Editing a minibinder against a streptococcal DUF4947 protein

The target was a DUF4947 domain-containing protein from Streptococcus.

Target sequence: MGCSSDGLPEDANHAKKDKIYATGDAKVYYQSYESGGFEAQIPEFKGYTQEKVKSIFGEPEKVSTDLASEYEAFQNKELENLKRLVQEQKINTEQARAFLAGVVDISQASRLQNTYTIYSYKNEQISIIFSQEGELLYVTPDPDYLYFK

Starting binder sequence: ERSLFHLSPEERERVLEEMARRFEEAREAHPEIYDEEDDAVLLNFLMRLAAADEEMAILFLQFLEEGEGEGGGEPLLREVRRAIRRIRRRRQ

Co-folded model of the target and the binder:
Amino acid sequence: MGCSSDGLPEDANHAKKDKIYATGDAKVYYQSYESGGFEAQIPEFKGYTQEKVKSIFGEPEKVSTDLASEYEAFQNKELENLKRLVQEQKINTEQARAFLAGVVDISQASRLQNTYTIYSYKNEQISIIFSQEGELLYVTPDPDYLYFK
Amino acid sequence: ERSLFHLSPEERERVLEEMARRFEEAREAHPEIYDEEDDAVLLNFLMRLAAADEEMAILFLQFLEEGEGEGGGEPLLREVRRAIRRIRRRRQ
Repeated sequence: MGCSSDGLPEDANHAKKDKIYATGDAKVYYQSYESGGFEAQIPEFKGYTQEKVKSIFGEPEKVSTDLASEYEAFQNKELENLKRLVQEQKINTEQARAFLAGVVDISQASRLQNTYTIYSYKNEQISIIFSQEGELLYVTPDPDYLYFK
Repeated sequence: ERSLFHLSPEERERVLEEMARRFEEAREAHPEIYDEEDDAVLLNFLMRLAAADEEMAILFLQFLEEGEGEGGGEPLLREVRRAIRRIRRRRQ
């Protein structure tokens, strides 16, 4: 029994090299300054550097850092992907809330002119998004790119 | 479950009204930020509600699942705007 079907890897070095895996138990707390805090569970990623991601998926089709001009398109395409997952019954409510929280965070930050690095794959259907510090923040939940269960 | 995202018509109306009410509170507090006629702003706000509240998530996802055409949010935005207008009329 070499395969753990219910455990998450400790980091990217212990994950399979075929897609991105969340690591450990993760809890992300989102807080809106004006409306109070809220809390959602979102995948945590450890060790998924830009170099590591490129080693898994190859060079991105496009690299962008201009979120302000693209945030509306980003929201819409992520909702199209989420719609597909919902219609195909591949996610539950908690997973959907986690992915919505991620889309909201990225979209809100782009309205404030925060700098991200966005790698695009699969004819721009997939966004893999890194903070200015190179930390992996978001992966479009497509089964070929992100393990979620 | 065949559908994880099911509210009865009566439940949908109650949750829609609550979403609209929450938006109006935010707009009254910060009118420079919130404008329901800006699709991106309203959509972002509703996604934030859905991320924070399971019942609102169910409604959001039900609209998303049932929606026709492109995009995921336009039918929900239309219904929330209608509810916002109802709230404003009652306060006049």

Binding was never measured; every structure and effect described here came from computational prediction.

Step 1. E1D/L61M left the binder's predicted hold on the target looser than that of the starting design, the first parent sequence. Binder Leu61 had rested against target Ala96, and methionine also reached Val86, while Asp1 lost a faint touch on target Gln89. Binder Tyr34 gained a hydrogen bond to target Glu34, so the contacts did not explain the decline.

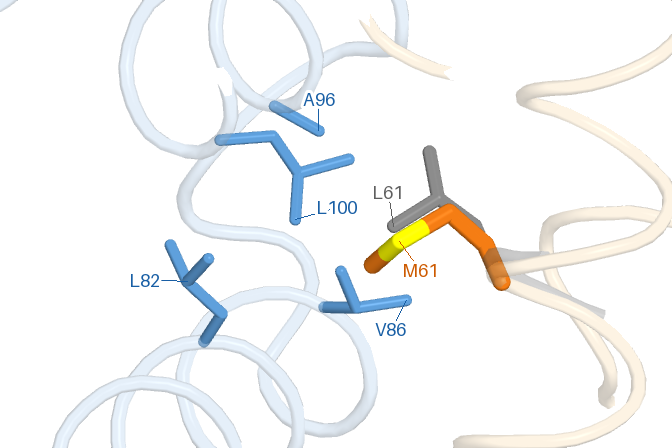
L61M near target Leu82, Val86, Ala96 and Leu100, with the old side chain gray, the new one orange and target residues blue. The close-ups each come from a single predicted structure, whose polar contacts are dashed; the discussion ignores those that don't recur across predictions.

Step 2. The I33D/A40Y/A52W/E54W variant was predicted to bind far worse and could not be placed reliably. Binder Ala40 had sat against target Tyr71 and Glu72, and binder Ala52 against target Phe38, with a backbone hydrogen bond to Arg97. Aromatic rings may have been too large for these sites, although no edit was tested alone.

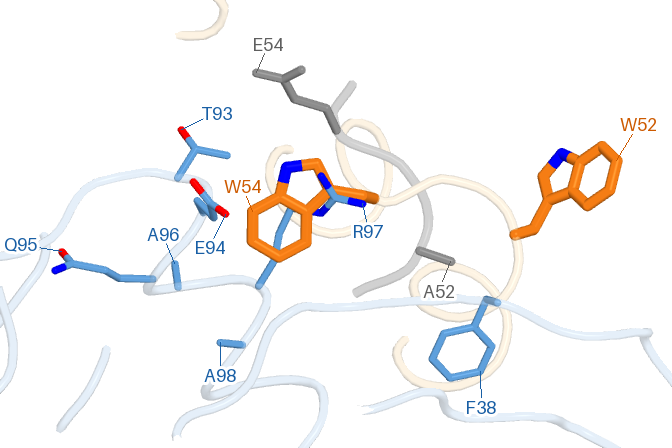
A52W/E54W overlaid on the parent's pose, near target Phe38, Thr93 and Arg97.

Step 3. L64F/E68R, in the binder's third helix and the following loop, weakened modelled binding. Leu64 had lain against target Leu82 and Lys83; phenylalanine instead met Asn76, Leu79 and Glu80, with a backbone hydrogen bond to Lys83. Despite gains elsewhere, binder Leu43, Asn44 and Met47 lost their respective contacts with target Leu79, Gln75 and Leu100, suggesting that the second helix had been disturbed.

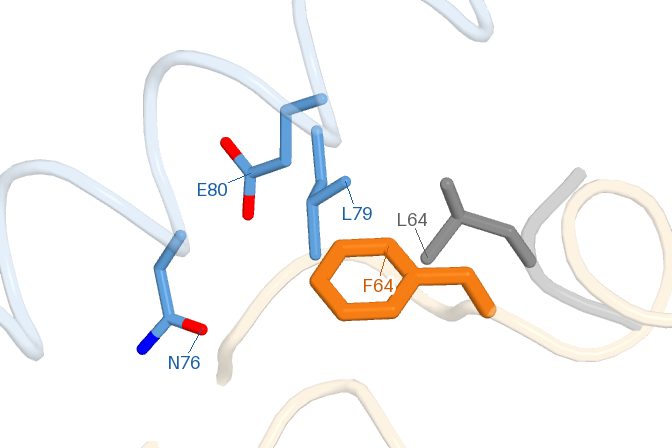
L64F near target Asn76, Leu79 and Glu80, with the old binder overlaid on the new pose.

Step 4. Versus the parent sequence, the L43E/G69A variant was predicted to be much the weaker binder, with no dependable placement. Binder Leu43 had covered target Leu79, and binder Gly69 had made a backbone hydrogen bond to target Lys83. Burying a charge against leucine was a plausible cost, as was restricting the flexible loop.

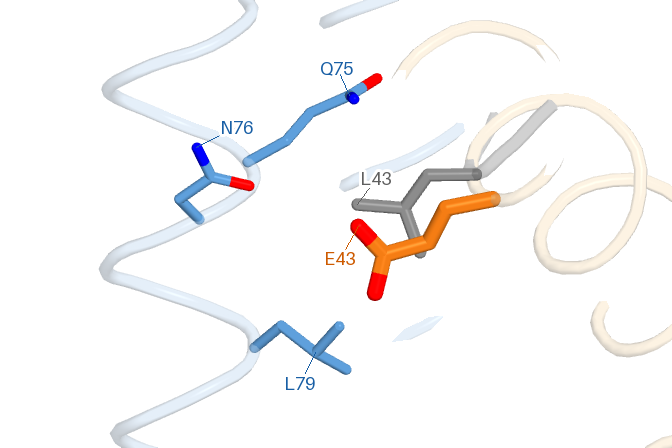
L43E beside target Gln75, Asn76 and Leu79.

Step 5. Incorporating M47L/E68D was expected to reduce affinity sharply. Binder Met47 had spanned a hydrophobic patch formed by target Leu79, Leu100, Val103 and Val104, whereas leucine reached only Gln75 and Leu79. The shorter, branched side chain probably fitted less well. However, backbone hydrogen bonds from binder Glu65 and Gly69, near the other edit, also disappeared.

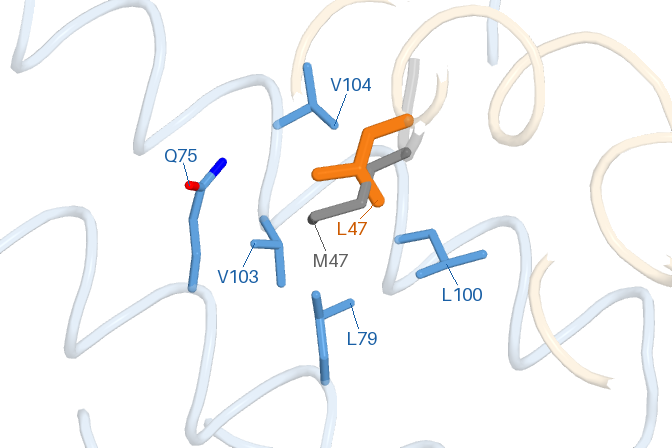
M47L among target Gln75, Leu79, Leu100, Val103 and Val104.

Step 6. N44T/V80F tightened the predicted hold, and both edits entered the parent sequence. Binder Thr44 kept asparagine's hydrogen bond to target Gln75 and added contact with Val104, as suited a side chain bearing both a hydroxyl and a methyl group. Binder position 80 made no stable target contact before or after, though an indirect contribution remained possible.

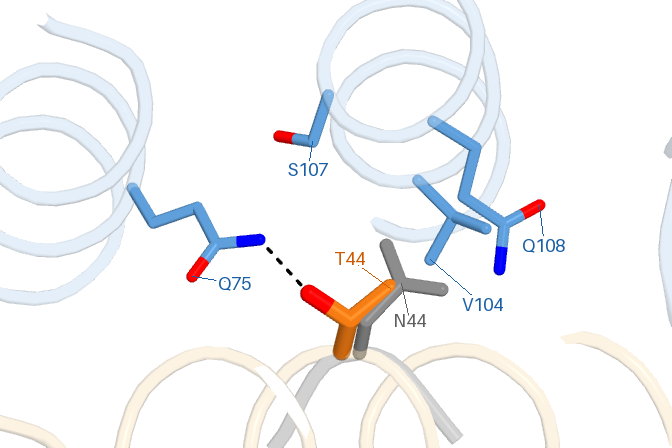
N44T beside target Gln75, Val104, Ser107 and Gln108.

Step 7. The T44Q/E65A variant bound worse in the prediction. Binder Gln44 still bonded to target Gln75 but lost Val104, while binder Ala65 kept glutamate's contacts with target Val86 and Gln87. The binder shifted, separating its Ala40 from target Tyr71 and breaking the bond from its Gly67 to target Lys83, which may have contributed.

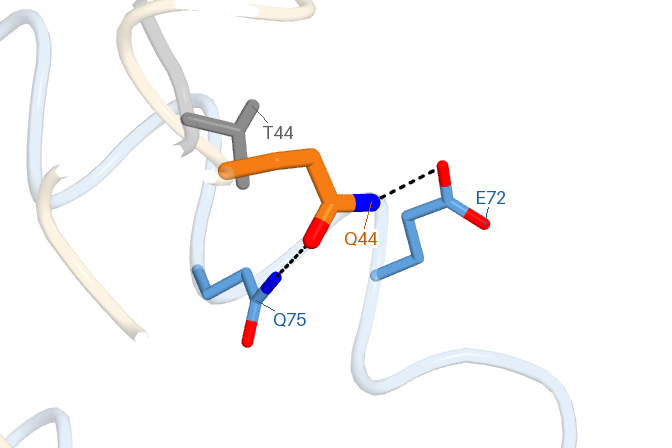
T44Q near target Glu72 and Gln75, with the old binder overlaid on the new pose.

Step 8. The tyrosine edits R48Y/E70Y greatly weakened predicted binding and left the binder's position uncertain. Binder Arg48 had lain against target Glu34 and Val104, whereas binder Glu70 had only grazed target Glu80. A rigid, neutral ring may have been a poor substitute for a flexible, positive side chain beside an acidic residue.

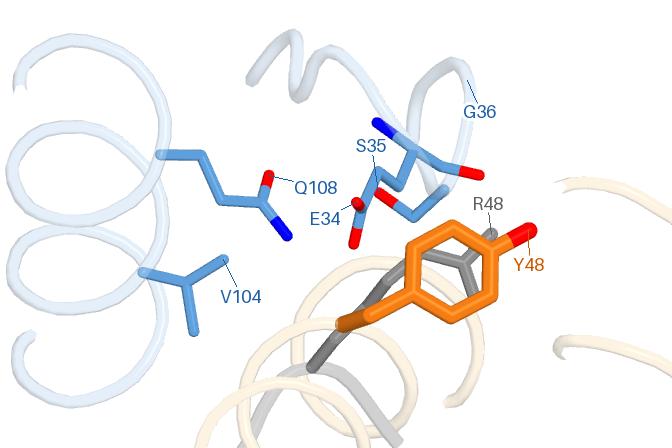
R48Y overlaid on the parent's pose, near target Glu34, Val104 and Gln108.

Step 9. The F60L/E65R variant was computed to be a far weaker binder than the parent sequence, and no convincing complex emerged. Binder Phe60 had bridged target Leu79 and Leu100, a gap that leucine might have underfilled. Reversing the charge of binder Glu65, beside target Val86 and Gln87, could also have mattered.

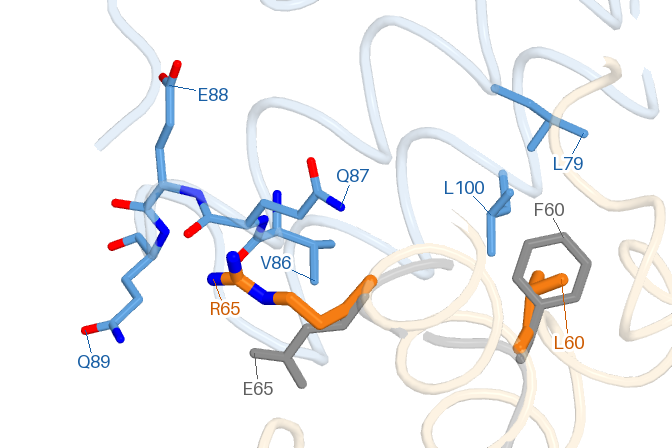
F60L/E65R overlaid on the parent's pose, near target Leu79, Val86, Gln87 and Leu100.

Step 10. Incorporating L4M/L64T cut predicted affinity steeply. Binder Met4 gained only a light touch on target Asn92 and Thr93, while binder Thr64 gave up leucine's packing against target Leu82 and Lys83. Nearby binder Glu65 and Gly67 lost contacts too. Threonine was perhaps too short and polar here, and it also tends to favor helices less.

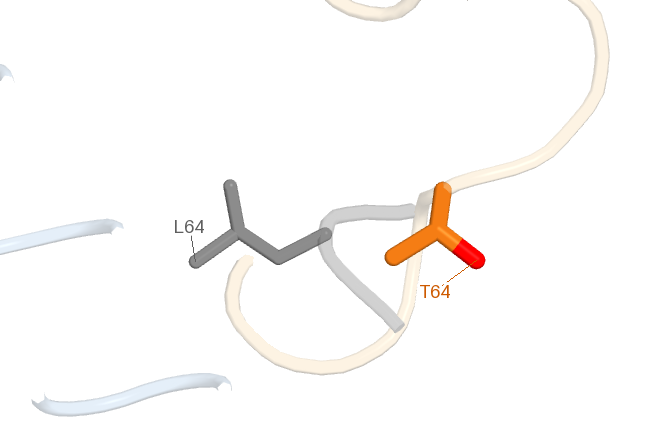
L64T, with the old binder overlaid on the new pose.

Step 11. L4V/M47Q left the modelled hold far looser, with no trustworthy binding arrangement. Binder Leu4 had lacked a lasting contact, but Met47 had nestled among target Gln75, Leu79, Leu100 and Val103. Glutamine offered similar length with a polar tip, so the likelier explanation was the cost of burying an amide in largely nonpolar surroundings.

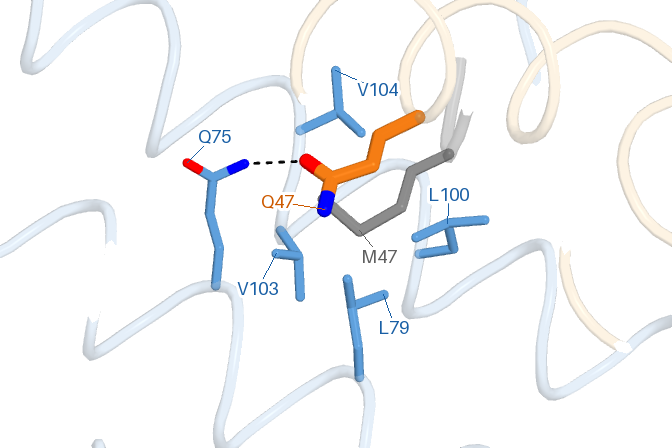
M47Q among target Gln75, Leu79, Leu100, Val103 and Val104.

Step 12. The T44Q/G73P variant was predicted to bind better and became the parent sequence. Binder Gln44 kept threonine's contacts with target Gln75 and Val104, added hydrogen bonds to Ser107 and Arg111, and lay against Gln108. Binder Arg48 gained a salt bridge to target Asp105, although binder Leu61 and Leu64 lost some packing. Because T44Q had formed no such network in step 7, its value seemed to depend on the accompanying edit. Binder Pro73, without a stable contact itself, may have helped by stiffening its loop.

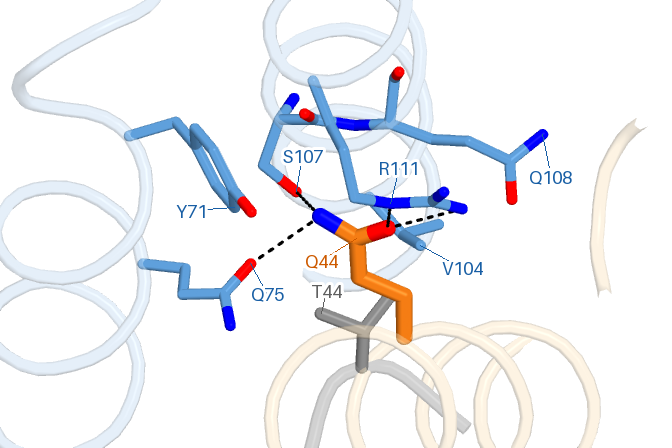
T44Q among target Gln75, Val104, Ser107, Gln108 and Arg111.

Step 13. The neighboring edits L64R/E65Q severely weakened computed binding, and the complex could not be modelled with confidence. Binder Leu64 had leaned on target Lys83, which binder Glu65 had also brushed. Adding a positive charge and removing a negative one beside that lysine may have created repulsion.

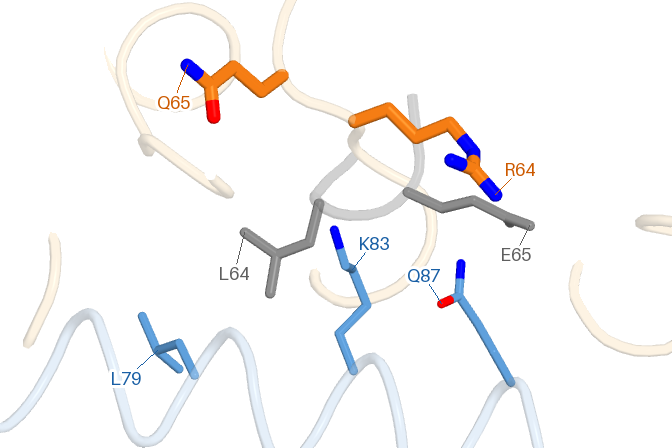
L64R/E65Q overlaid on the parent's pose, near target Leu79, Lys83 and Gln87.

Step 14. Versus the parent sequence, the E65A/E66Q variant was expected to be much the weaker binder. Binder Ala65 gained a backbone hydrogen bond to target Gln87, and binder position 66 still had no regular partner. The binder moved, however, and its Gln44 lost contacts with target Val104, Ser107 and Gln108. That distant loss probably outweighed the local gain.

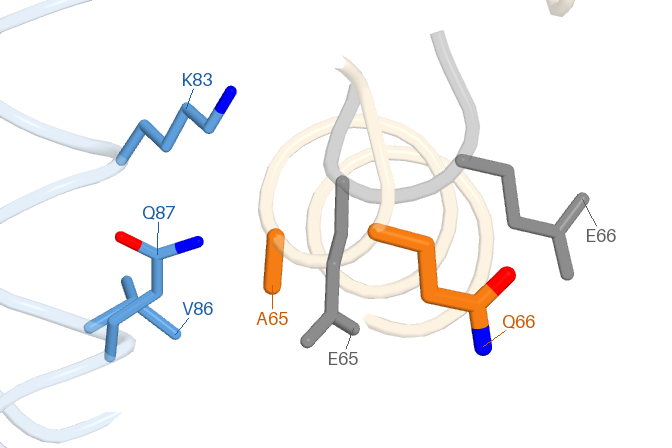
E65A/E66Q near target Lys83, Val86 and Gln87.

Step 15. Incorporating R48A/A51R/L61I/L64I greatly reduced predicted affinity and left no reliable pose. The edits removed binder Arg48, which had paired with target Asp105 and hydrogen-bonded to Gln108. They also put a bulky, charged residue where binder Ala51 had fitted against target Leu100 and Ala101. Either change could have hurt, and neither could be separated from the isoleucine edits.

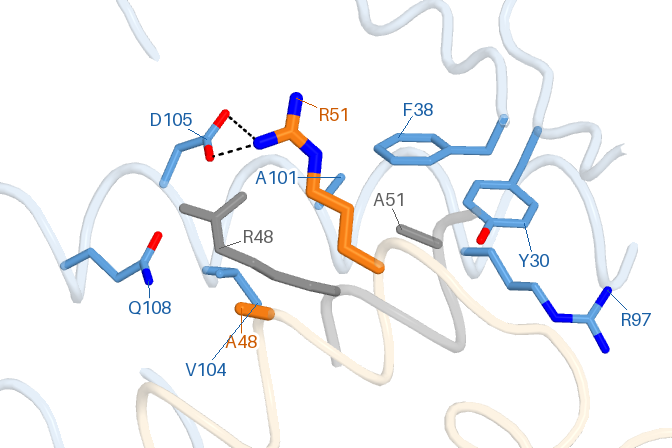
R48A/A51R near target Arg97, Ala101, Val104, Asp105 and Gln108.

Step 16. E25K/L49F loosened the predicted hold considerably. Binder position 25 traded target Tyr33 for Glu34, and binder Phe49 reached target Phe38, where leucine had made no lasting contact. Meanwhile, binder Gln44 lost contacts with target Ser107 and Gln108, and binder Ala51 left target Leu100. New peripheral contacts apparently could not repay losses at the center.

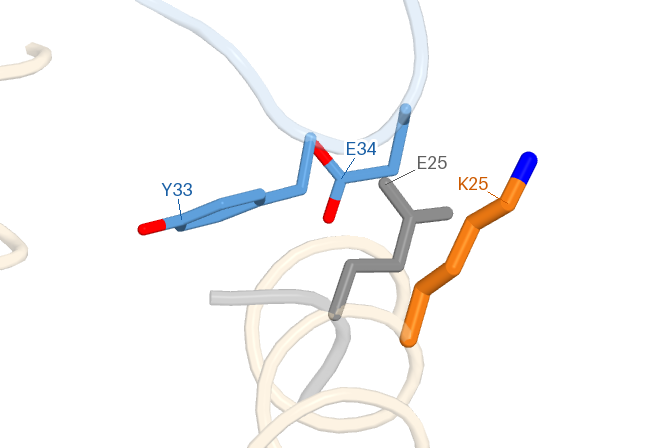
E25K beside target Tyr33 and Glu34.

Step 17. The E1Q/S3L/I33L/E65A variant bound better in the model and became the parent sequence. Where binder Ile33 had only skimmed the surface, Leu33 met target Leu112 and made a backbone hydrogen bond to Arg111. Binder Tyr34, Ala40 and Ala65 gained hydrogen bonds to target Gln108, Gln75 and Gln87, respectively, the alanines through their backbones. Binder Gln1 and Leu3 made little or no contact. No single edit could be credited, and E65A had also appeared in poorer variants at steps 7 and 14.

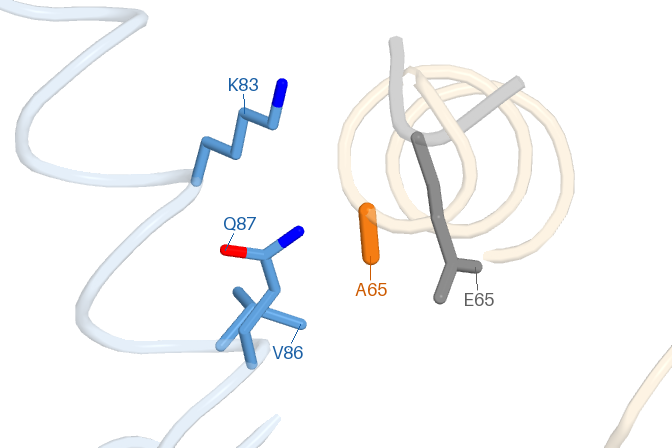
E65A near target Lys83, Val86 and Gln87.

Step 18. The hydrophobic edits M47L/F60W drastically weakened predicted binding, leaving the binder without a credible placement. Binder Met47 and Phe60 had shared target Leu79 and Leu100. Leucine may again have fallen short, as in step 5, and tryptophan may have crowded the patch.

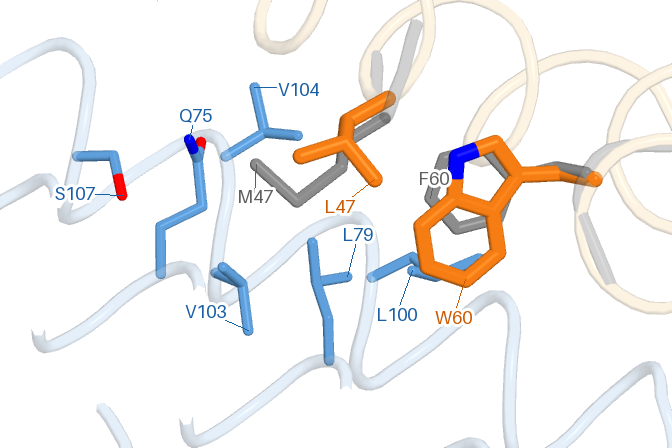
M47L/F60W among target Gln75, Leu79, Leu100, Val103 and Val104.

The best design was the parent sequence from step 17, carrying E1Q/S3L/I33L/N44Q/E65A/G73P/V80F. It was predicted to bind far better than the starting design, with a confidently modelled interface.

Final binder sequence: QRLLFHLSPEERERVLEEMARRFEEAREAHPELYDEEDDAVLLQFLMRLAAADEEMAILFLQFLAEGEGEGGPEPLLREFRRAIRRIRRRRQ

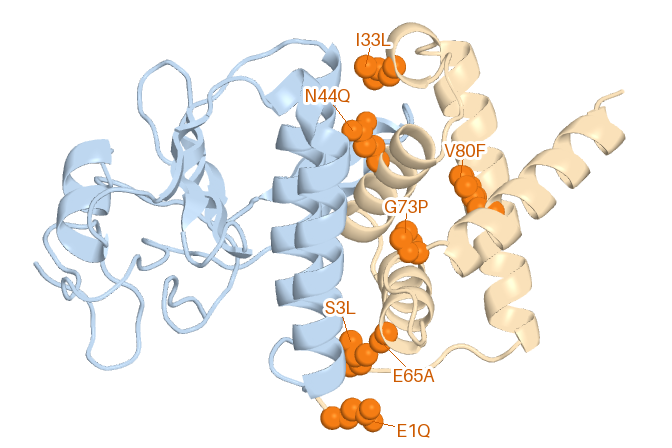
The final complex, with the target pale blue, the binder pale orange and side chains that differ from the start as orange spheres.

Overall, the predictions favored a closely fitted hydrophobic center: binder Leu43, Met47 and Phe60 against the patch around target Leu79 and Leu100, and binder Leu64 against target Leu82 and Lys83. They also favored keeping small residues at binder positions 40, 51 and 52, whose backbones bonded to target Gln75 or Arg97. Beside this center, the best designs used long polar side chains, with binder Gln44 linking target Gln75, Ser107 and Arg111, and binder Arg48 pairing with target Asp105. Binder Leu33 and Tyr34 extended that edge.

The predictions disfavored variants that put polar or charged groups into the hydrophobic center, reshaped its side chains, enlarged the close-fitting alanines, replaced binder Arg48 or disturbed the network around binder Gln44. Since every step combined edits, each preference at a single position remained an inference.